# Reading substitutions in a minibinder for a Skp1-related protein

The target, a Skp1-related protein from Pteromalinae (possibly a single domain of it): MTSITLRSRDEKLVKVDVEIAKRIATIRDLLYCPKSEDLEQQIISIPNVDGYVLRKIVAWVNFHKDDAPLTDEDKIIEHLNTKGLCEWDKQFLNVDKVSFFEIIAACEYLQINLLRNTCAKYIAEKITGKSLEEIRQQYGLDDADALRIRGK

The starting design, a minibinder of 68 residues: MVSFLIDAARQLADLAREDSDDDDDDELREQIEFLERFEDSEGDDDEAAVAVLASDAFFKAFRYLIFR

Structure prediction before any mutation:
């Protein structure tokens, strides 16, 4: 098993199986430069994502690695038409709101559209039928948290 | 489902309008209306592209409510 090492925004090192890393488009693009024999010595910086969030995303990709590949148009359509939130995904996203927003921002940076859509479904289910005040109570952020999530 | 996300985006856009007299959400509302017509028309659709656009509209509406 060949691994690579990711370096997070907060300088945490995350060791990832190369086959899992290749499923993440932005990371896969960064792998094109080095020789494959040198991959375990390579450190790839992911400057906009903290280590906790990187580990969460790697775990999600690993859990779903045996699902049909969802990078093809047909397989994206199958997912959108047939799959709901599984219990693992619900527990995966049952985190504090700052972590939740950091996962969304990381999906946008790393181009993980399936997880981004999963996050959208999770929020949509939580807010169905709620008033504006209830939604802001559950998901409101102060300016410091908002800046941190946006990567400033 | 894609229609669920479009409906949720509509809900959020309507709530944002009630909270603000701001016209900045007109583009978002036009985007949602486009997706609603696209969903109602039949199956020449690129469903994967529509799903990406639906989640995009949803997150635009959600960010409008949360990051104000």
């Amino acid at each position: 098993m060949t691994s690579i090492t990711l370096r997070s925004r907060d300088e945490k090192l995350v060791k990832v199986d190369v086959e899992i890393a290749k499923r993440i488009a932005t990371i896969r693009d960064l792998l094109y430069c080095p020789k494959s024999e040198d991959l375990e010595q390579q450190i790839i910086s992911i400057p906009n994502v903290d280590g906790y969030v990187l580990r969460k995303i790697v775990a999600w990709v690993n859990f779903h690695k045996d699902d049909a590949p969802l990078t093809d148009e047909d397989k994206i359509i199958e997912h959108l038409n047939t799959k709901g939130l599984c219990e693992w995904d619900k527990q995966f996203l049952n985190v504090d709101k700052v972590s939740f927003f950091e996962i969304i921002a990381a999906c946008e940076y790393l181009q993980i559209n399936l997880l981004r859509n999963t996050c959208a479904k999770y929020i949509a289910e939580k807010i169905t039928g709620k008033s504006l005040e209830e939604i802001r109570q559950q998901y409101g952020l102060d300016d410091a948290d908002a800046l941190r999530i946006r990567g400033k | 489902m894609v229609s669920f996300l479009i409906d949720a985006a509509r809900q959020l856009a309507d709530l944002a309008r009630e909270d603000s007299d701001d016209d900045d959400d007109d583009e978002l509302r036009e985007q949602i209306e486009f997706l609603e017509r696209f969903e109602d028309s039949e199956g020449d659709d690129d469903e994967a592209a529509v799903a990406v656009l639906a989640s995009d509209a949803f997150f635009k509406a959600f960010r409008y409510l949360i990051f104000r």

The site is mostly helical. It combines nonpolar target residues, including I77, L80, F101, A120, I123, A124 and L132, with charged ones such as E108, R116 and R136. The binder meets it with helices 1, 3 and 4. Below, residues numbered up to 68 are the binder's, and all higher numbers are the target's.

Every structure and outcome here is a prediction, with no measured affinity behind it. Each variant is made from, and compared with, the best design so far, called the incumbent.

## 1. R68N

Q: How does R68N change predicted affinity for the target?

A: It probably leaves it unchanged. The binder's terminal R68 sits near the like-charged target R136, whereas neutral N68 hardly reaches it. Removing the repulsion brings no evident gain, perhaps because a chain end can move away anyway. The starting design remains the incumbent.

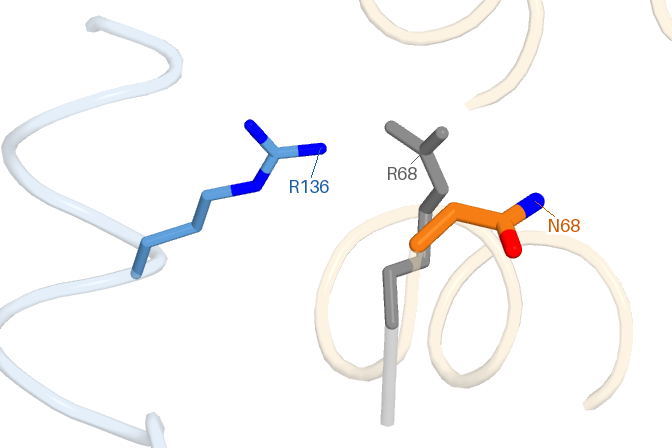
R68N beside target R136, with the old side chain gray, the new one orange and target residues blue. Only one of the repeated predictions is pictured each time, with dashes for its possible hydrogen bonds; some don't hold up in repeat predictions, and the text doesn't count them.

## 2. A51L

Q: Would A51L make the binder better?

A: Probably not; predicted binding looks unchanged. In helix 3, leucine rests against target L80 just as alanine does, finding no new partner, while binder S55 loses its hydrogen bond to R116. A51 stays.

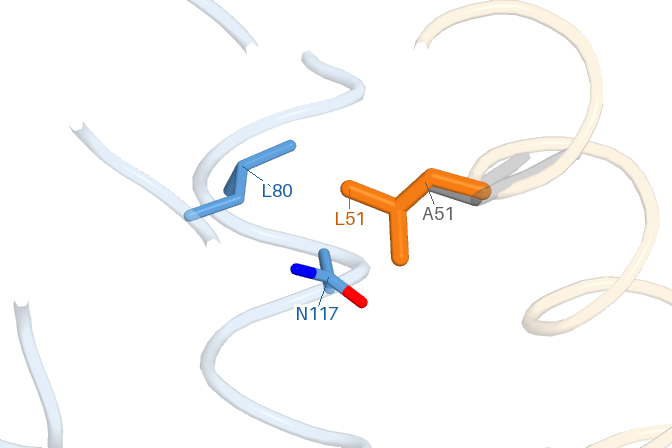
A51L with target L80 and N117.

## 3. L5V+I66K+F67Y

Q: Does L5V+I66K+F67Y tend to improve or spoil binding?

A: It is predicted to spoil it badly, leaving no reliable bound structure. In the incumbent, L5 in helix 1 touches target A120. In helix 4, I66 lies against I135, R136 and Y139, and F67 against L141 and A146. Putting a lysine near R136 and nonpolar side chains is a plausible problem, but the substitutions are not tested separately. None is kept.

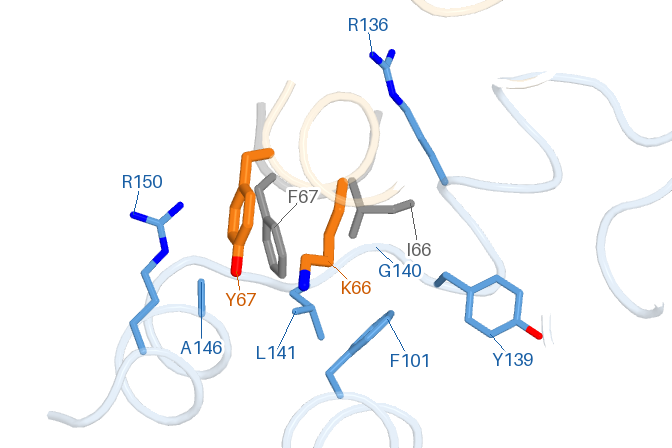
I66K and F67Y among target F101, R136, Y139, L141 and A146.

## 4. S55D+D56E+F62L

Q: Claim: S55D+D56E+F62L and the incumbent bind about equally. True or false?

A: True, as predicted. Loop residue 55 keeps a hydrogen bond to target N117 but loses the one to R116. In helix 4, E56 only grazes R116, where D56 forms a salt bridge, and L62 keeps F101 and I123 but gives up Y139. New packing by binder I66 and F67 may offset these losses. The incumbent stands.

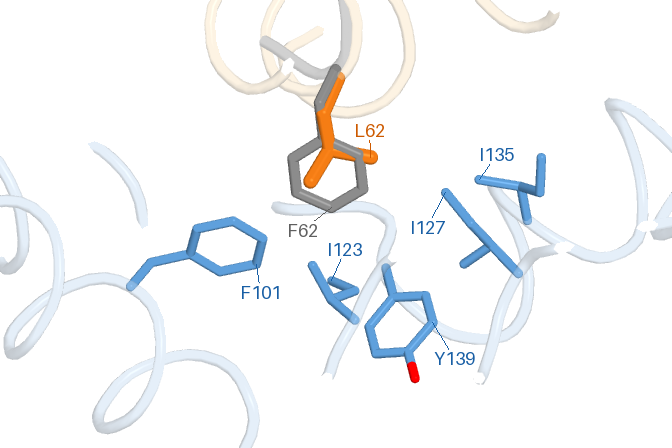
F62L with target F101, I123, I127, I135 and Y139.

## 5. M1S

Q: How does M1S change predicted affinity?

A: It probably raises it by a large margin. Neither residue makes much contact: M1 brushes target L80 and K121, and S1 brushes N81. The changes lie nearby, as binder V2 gains packing on I77 and a backbone hydrogen bond to N81, and A8 meets A124. F4 leaves A124, L5 leaves A120, and S55 loses a hydrogen bond to R116. A small, polar first residue may let the start of the chain settle differently. This variant becomes the incumbent.

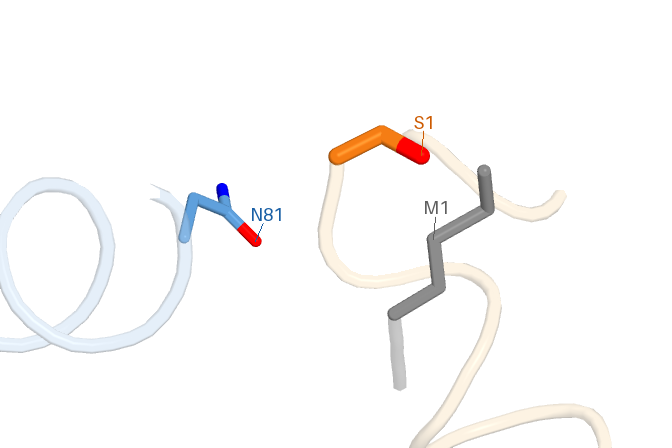
M1S near target N81, with the old binder overlaid on the new pose.

## 6. F4Y

Q: Would F4Y make the binder better?

A: Probably not; predicted binding looks about the same. In helix 1, F4 lies against target K121, and tyrosine extends that contact to A124. Binder V2 and L53 also reach L80, and L5 regains A120. The added hydroxyl finds no hydrogen-bond partner on the target, and the extra packing brings no clear benefit. F4Y is dropped.

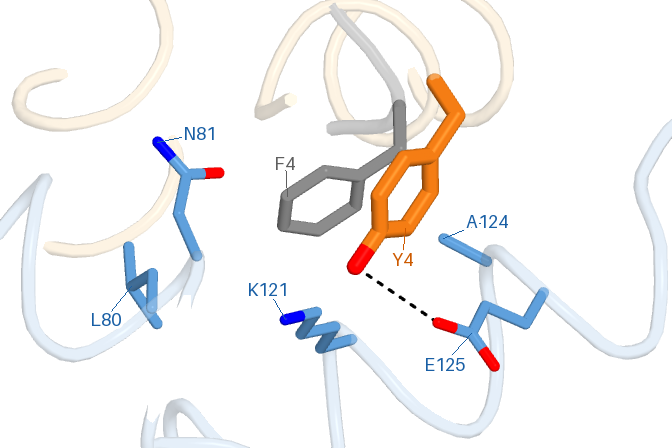
F4Y with target L80, N81, K121, A124 and E125.

## 7. F4W

Q: Does F4W tend to improve or spoil binding?

A: It is predicted to improve it. Tryptophan keeps target K121, adds A124 and forms a hydrogen bond to N81, although binder V2 and I66 lose backbone bonds to N81 and L141. Since tyrosine also reaches A124 without helping, the broader indole ring or its NH donor probably makes the difference. W4 joins S1 in the incumbent.

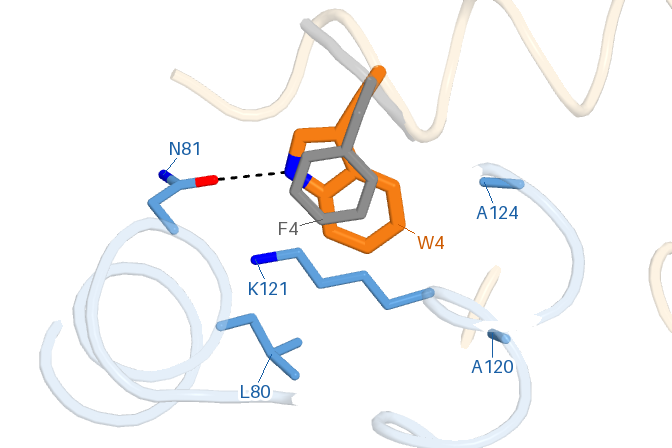
F4W with target L80, N81, A120, K121 and A124.

## 8. V2N

Q: Claim: V2N and the incumbent bind about equally. True or false?

A: False; the variant is predicted to bind worse. In the binder's opening loop, asparagine trades valine's packing on target I77 for a hydrogen bond to N81. An exposed hydrogen bond competes with water, so it may be worth less than the nonpolar contact. V2 stays.

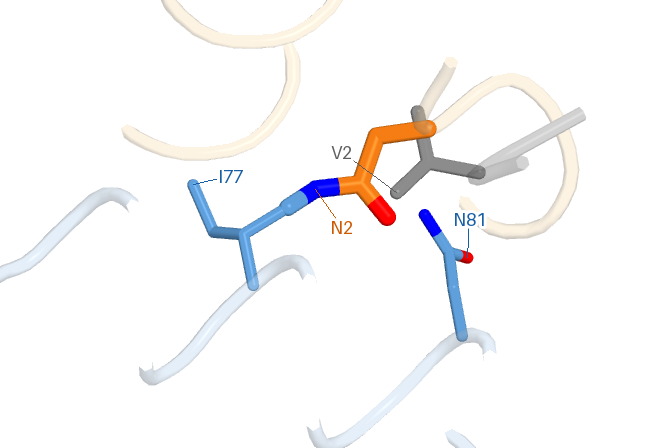
V2N with target I77 and N81.

## 9. R68T

Q: How does R68T change predicted affinity?

A: It probably lowers it sharply. R68 now lies against target R136, and threonine hydrogen-bonds to that residue instead. The binder shifts, gaining an S55 hydrogen bond to N117 and an R63 salt bridge to E108, but V2 leaves I77, A8 leaves A124, and Q11 loses its bond to the I127 backbone. Given that R68N is neutral in the starting design, the local contacts do not explain so large a loss. R68 stays.

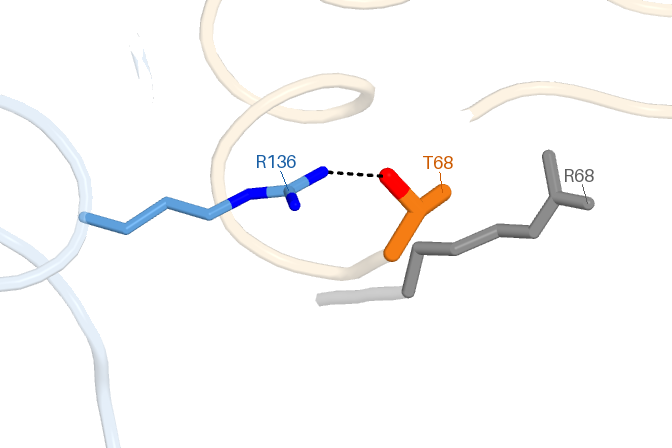
R68T beside target R136.

## 10. R63M+L65I+I66T

Q: Would R63M+L65I+I66T make the binder better?

A: Probably not; predicted binding looks worse. All three sit in helix 4. M63 touches target F101 as arginine does, and I65 adds I135 to leucine's contacts with L132 and R136. T66 keeps Y139 but exchanges K97 for F101 and a backbone bond to L141. The binder moves, with V2 leaving I77 for L80, A8 losing A124 and Q11 losing its packing on I127. No one substitution can be blamed, and the set is discarded.

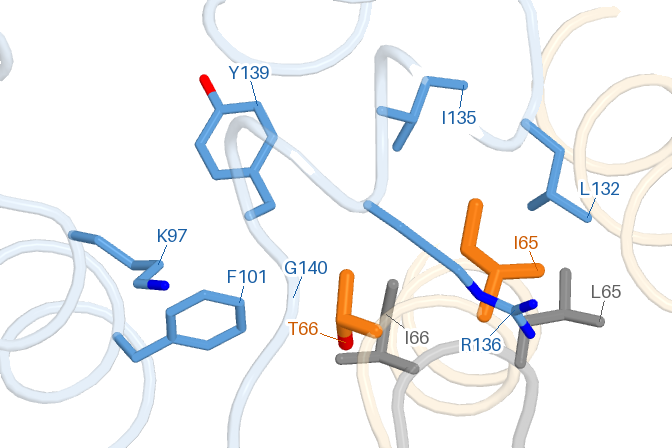
I66T and L65I among target K97, F101, L132, I135, R136 and Y139.

## 11. D19I+F58Y+R63M

Q: Does D19I+F58Y+R63M tend to improve or spoil binding?

A: It is predicted to improve it. In helix 1, I19 largely gives up aspartate's packing on target L132 and loses its salt bridge to R136. In helix 4, Y58 keeps phenylalanine's packing on A120 and I123 and adds hydrogen bonds to the backbone of A120 and A124. M63 touches F100 as well as F101, though binder F62 loses F101. The new hydroxyl and an uncharged side chain beside aromatic rings are both plausible gains, but this variant cannot apportion credit. All three enter the incumbent.

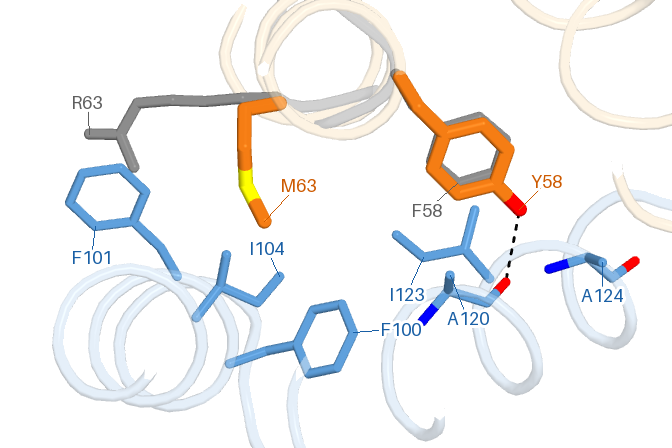
F58Y and R63M with target F100, F101, I104, A120, I123 and A124.

## 12. A51F

Q: Claim: A51F and the incumbent bind about equally. True or false?

A: False; the variant is predicted to bind far worse. A51 now has no consistent target contact, while phenylalanine reaches I77, L80 and N117. However, binder S1 loses its backbone bond to N81, V2 loses I77 and W4 loses L80. The ring seems to displace the start of the chain from the same patch, a cost not seen with leucine in the starting design. A51 stays.

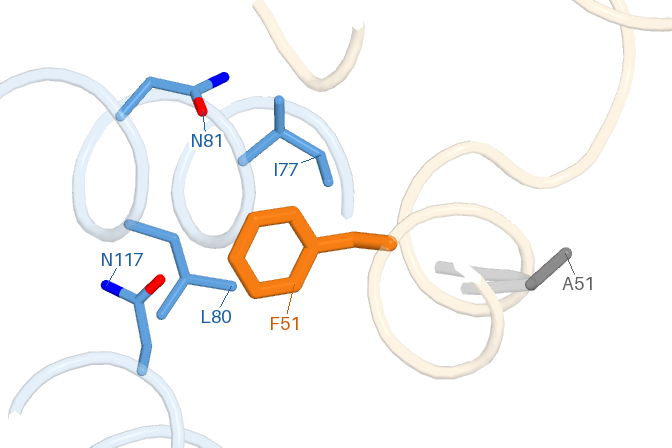
A51F with target I77, L80, N81 and N117, the old binder overlaid on the new pose.

## 13. L15M

Q: How does L15M change predicted affinity?

A: It probably leaves it unchanged. In helix 1, methionine preserves leucine's contact with target L132 and adds I135, while binder V50 loses E73. Either nonpolar side chain appears to suit this spot. The incumbent keeps L15.

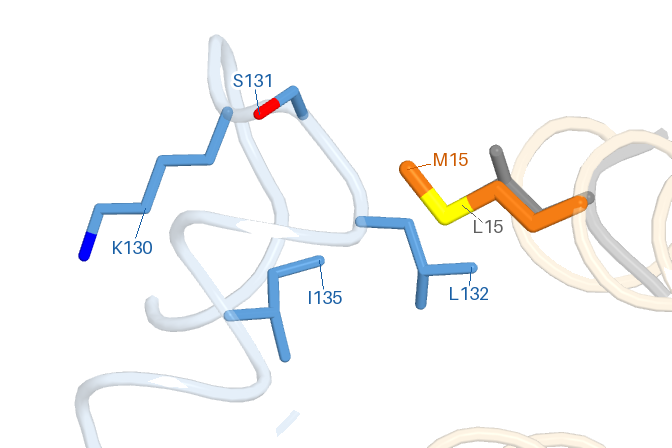
L15M with target K130, S131, L132 and I135.

## 14. D56N

Q: Would D56N make the binder better?

A: Probably not; predicted binding looks far worse, and no dependable complex emerges. D56 forms a salt bridge with target R116, despite lying near the like-charged E108. Asparagine has nearly the same shape but no charge. Glutamate is tolerated in variant 4 with little direct contact, so negative charge near R116 may matter more than the exact bridge. D56 stays.

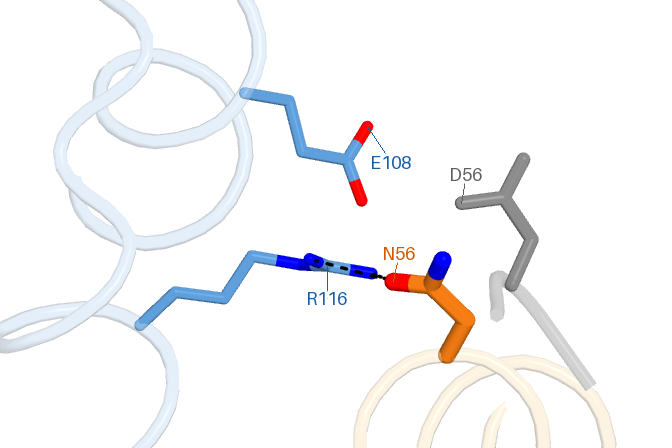
D56N with target E108 and R116.

## 15. V2N+S55V+Y58F

Q: Does V2N+S55V+Y58F tend to improve or spoil binding?

A: It is predicted to spoil it severely. N2 loses valine's contact with target I77, V55 loses serine's backbone bond to R116, and F58 keeps its packing but cannot bond to the A120 and A124 backbone. The binder shifts, with E47 meeting I77 and A48 meeting E73, while S1 and L53 lose backbone bonds. V2N is already unfavorable alone, but the shares of the loss are unresolved here. Nothing is kept.

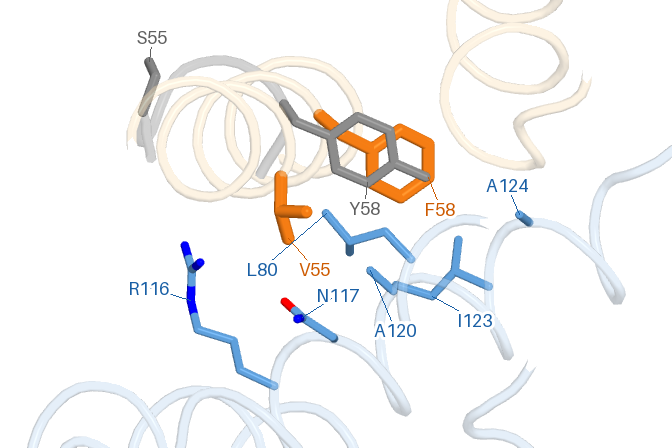
Y58F and S55V with target L80, R116, N117, A120, I123 and A124.

## 16. S55V

Q: Claim: S55V and the incumbent bind about equally. True or false?

A: False; the variant is predicted to bind far worse. Valine packs against target L80 and R116, but the backbone bond to R116 disappears. The binder shifts, taking V2 off I77 and A8 off A124, and breaking Q11's bond to the K130 backbone. Aspartate is tolerated here in variant 4, so this loop may dislike a branched, nonpolar side chain without strictly needing serine. S55 stays.

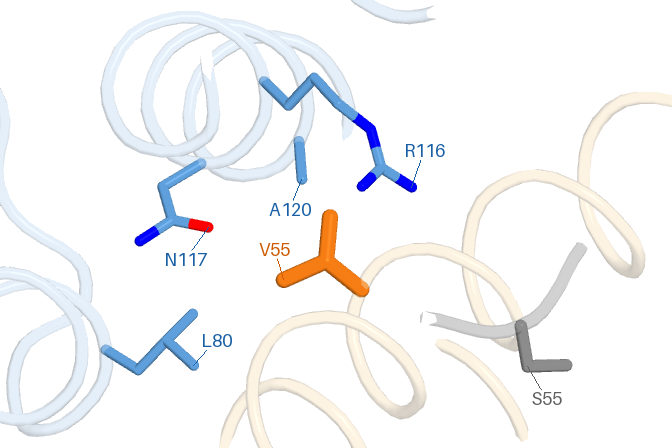
S55V with target L80, R116, N117 and A120, the old binder overlaid on the new pose.

## 17. Y58F

Q: How does Y58F change predicted affinity?

A: It probably lowers it. Phenylalanine still lies against target A120 and I123, and binder F62 regains F101, but the hydrogen bonds to the A120 and A124 backbone are gone. This reversal isolates the hydroxyl and suggests that it contributes to the gain in variant 11. Y58 stays.

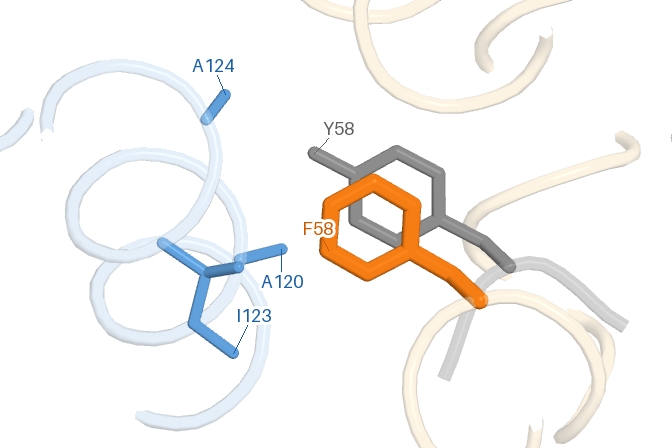
Y58F with target A120, I123 and A124.

## 18. E36L+A51F+S55V

Q: Would E36L+A51F+S55V make the binder better?

A: Probably not; predicted binding looks worse. Position 36, in helix 2, has no lasting target contact with either side chain. F51 reaches target L80, and V55 loses the backbone bond to R116. As the binder shifts, Q11 bonds to T128 and L15 reaches I135, but S1 loses N81, V2 loses I77 and W4 loses A124. The loss is milder than with A51F or S55V alone, for reasons the contacts leave unclear. The incumbent stands.

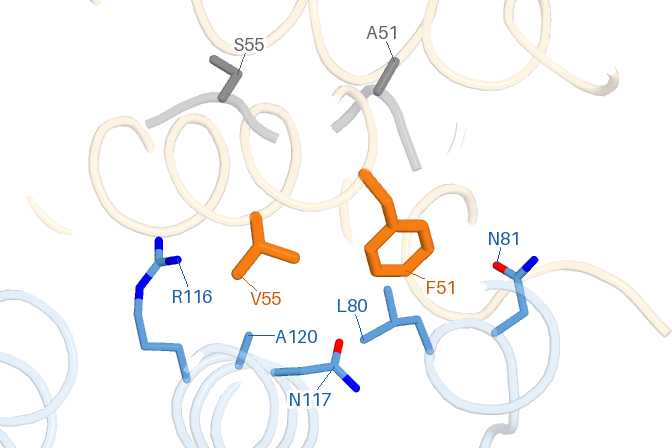
A51F and S55V with target L80, N81, R116, N117 and A120.

## 19. Y58E

Q: Does Y58E tend to improve or spoil binding?

A: It is predicted to spoil it badly, with no trustworthy bound structure. Glutamate lacks the ring that covers target A120 and I123, and its carboxylate normally cannot donate hydrogen bonds to backbone carbonyls. Placing a charge on this nonpolar patch probably explains why it fares worse than phenylalanine. Y58 stays.

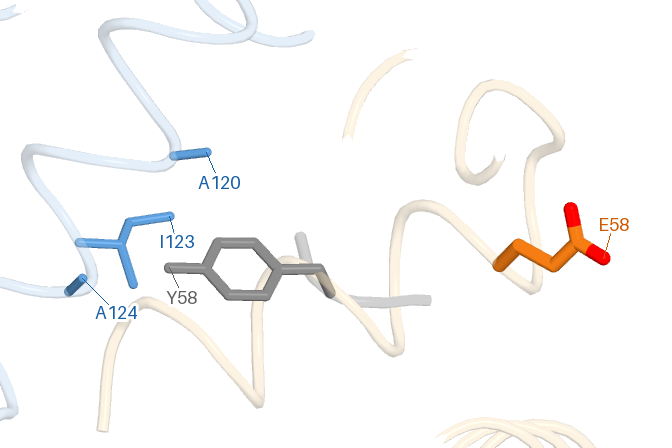
Y58E with target A120, I123 and A124, the variant overlaid on the earlier design's pose.

## What the predictions favor

The best design is variant 11, carrying M1S+F4W+D19I+F58Y+R63M: SVSWLIDAARQLADLAREISDDDDDDELREQIEFLERFEDSEGDDDEAAVAVLASDAYFKAFMYLIFR

Its interface is modelled with confidence, and it is predicted to bind far better than the starting design.

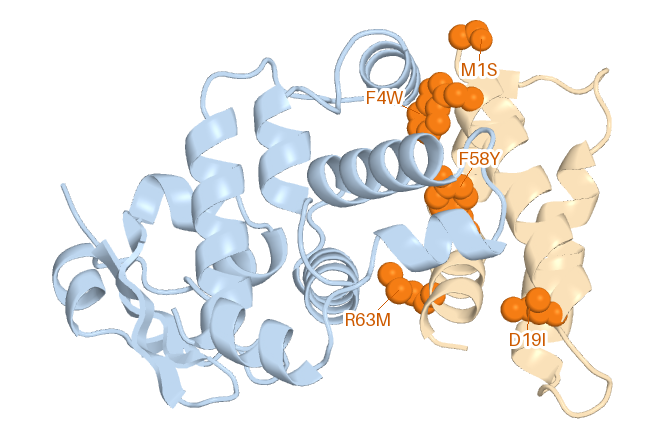
The final complex, with the target pale blue, the binder pale orange and side chains that differ from the start as orange spheres.

The predictions favor a nonpolar face on helix 4, with F59, F62, M63 and F67 covering target residues such as F100, F101, I104 and I123, and L65 and I66 meeting L132 and Y139. These choices rest on modelled contacts rather than single substitutions. The evidence is firmer at binder position 58, where tyrosine offers both a ring for packing and a hydroxyl for the target's backbone. Near target R116, the predictions favor a negative charge at 56 and a small polar residue at 55.

At the start of the chain, they favor serine at 1, valine at 2 against target I77, and tryptophan at 4 against L80, K121 and A124. Position 15 accepts leucine or methionine against L132.

The changes to avoid are phenylalanine at 51, valine at 55, asparagine at 2 or 56, glutamate at 58 and threonine at 68. On this target, a new local contact is often predicted to be a poor trade when it unseats the start of the binder's chain.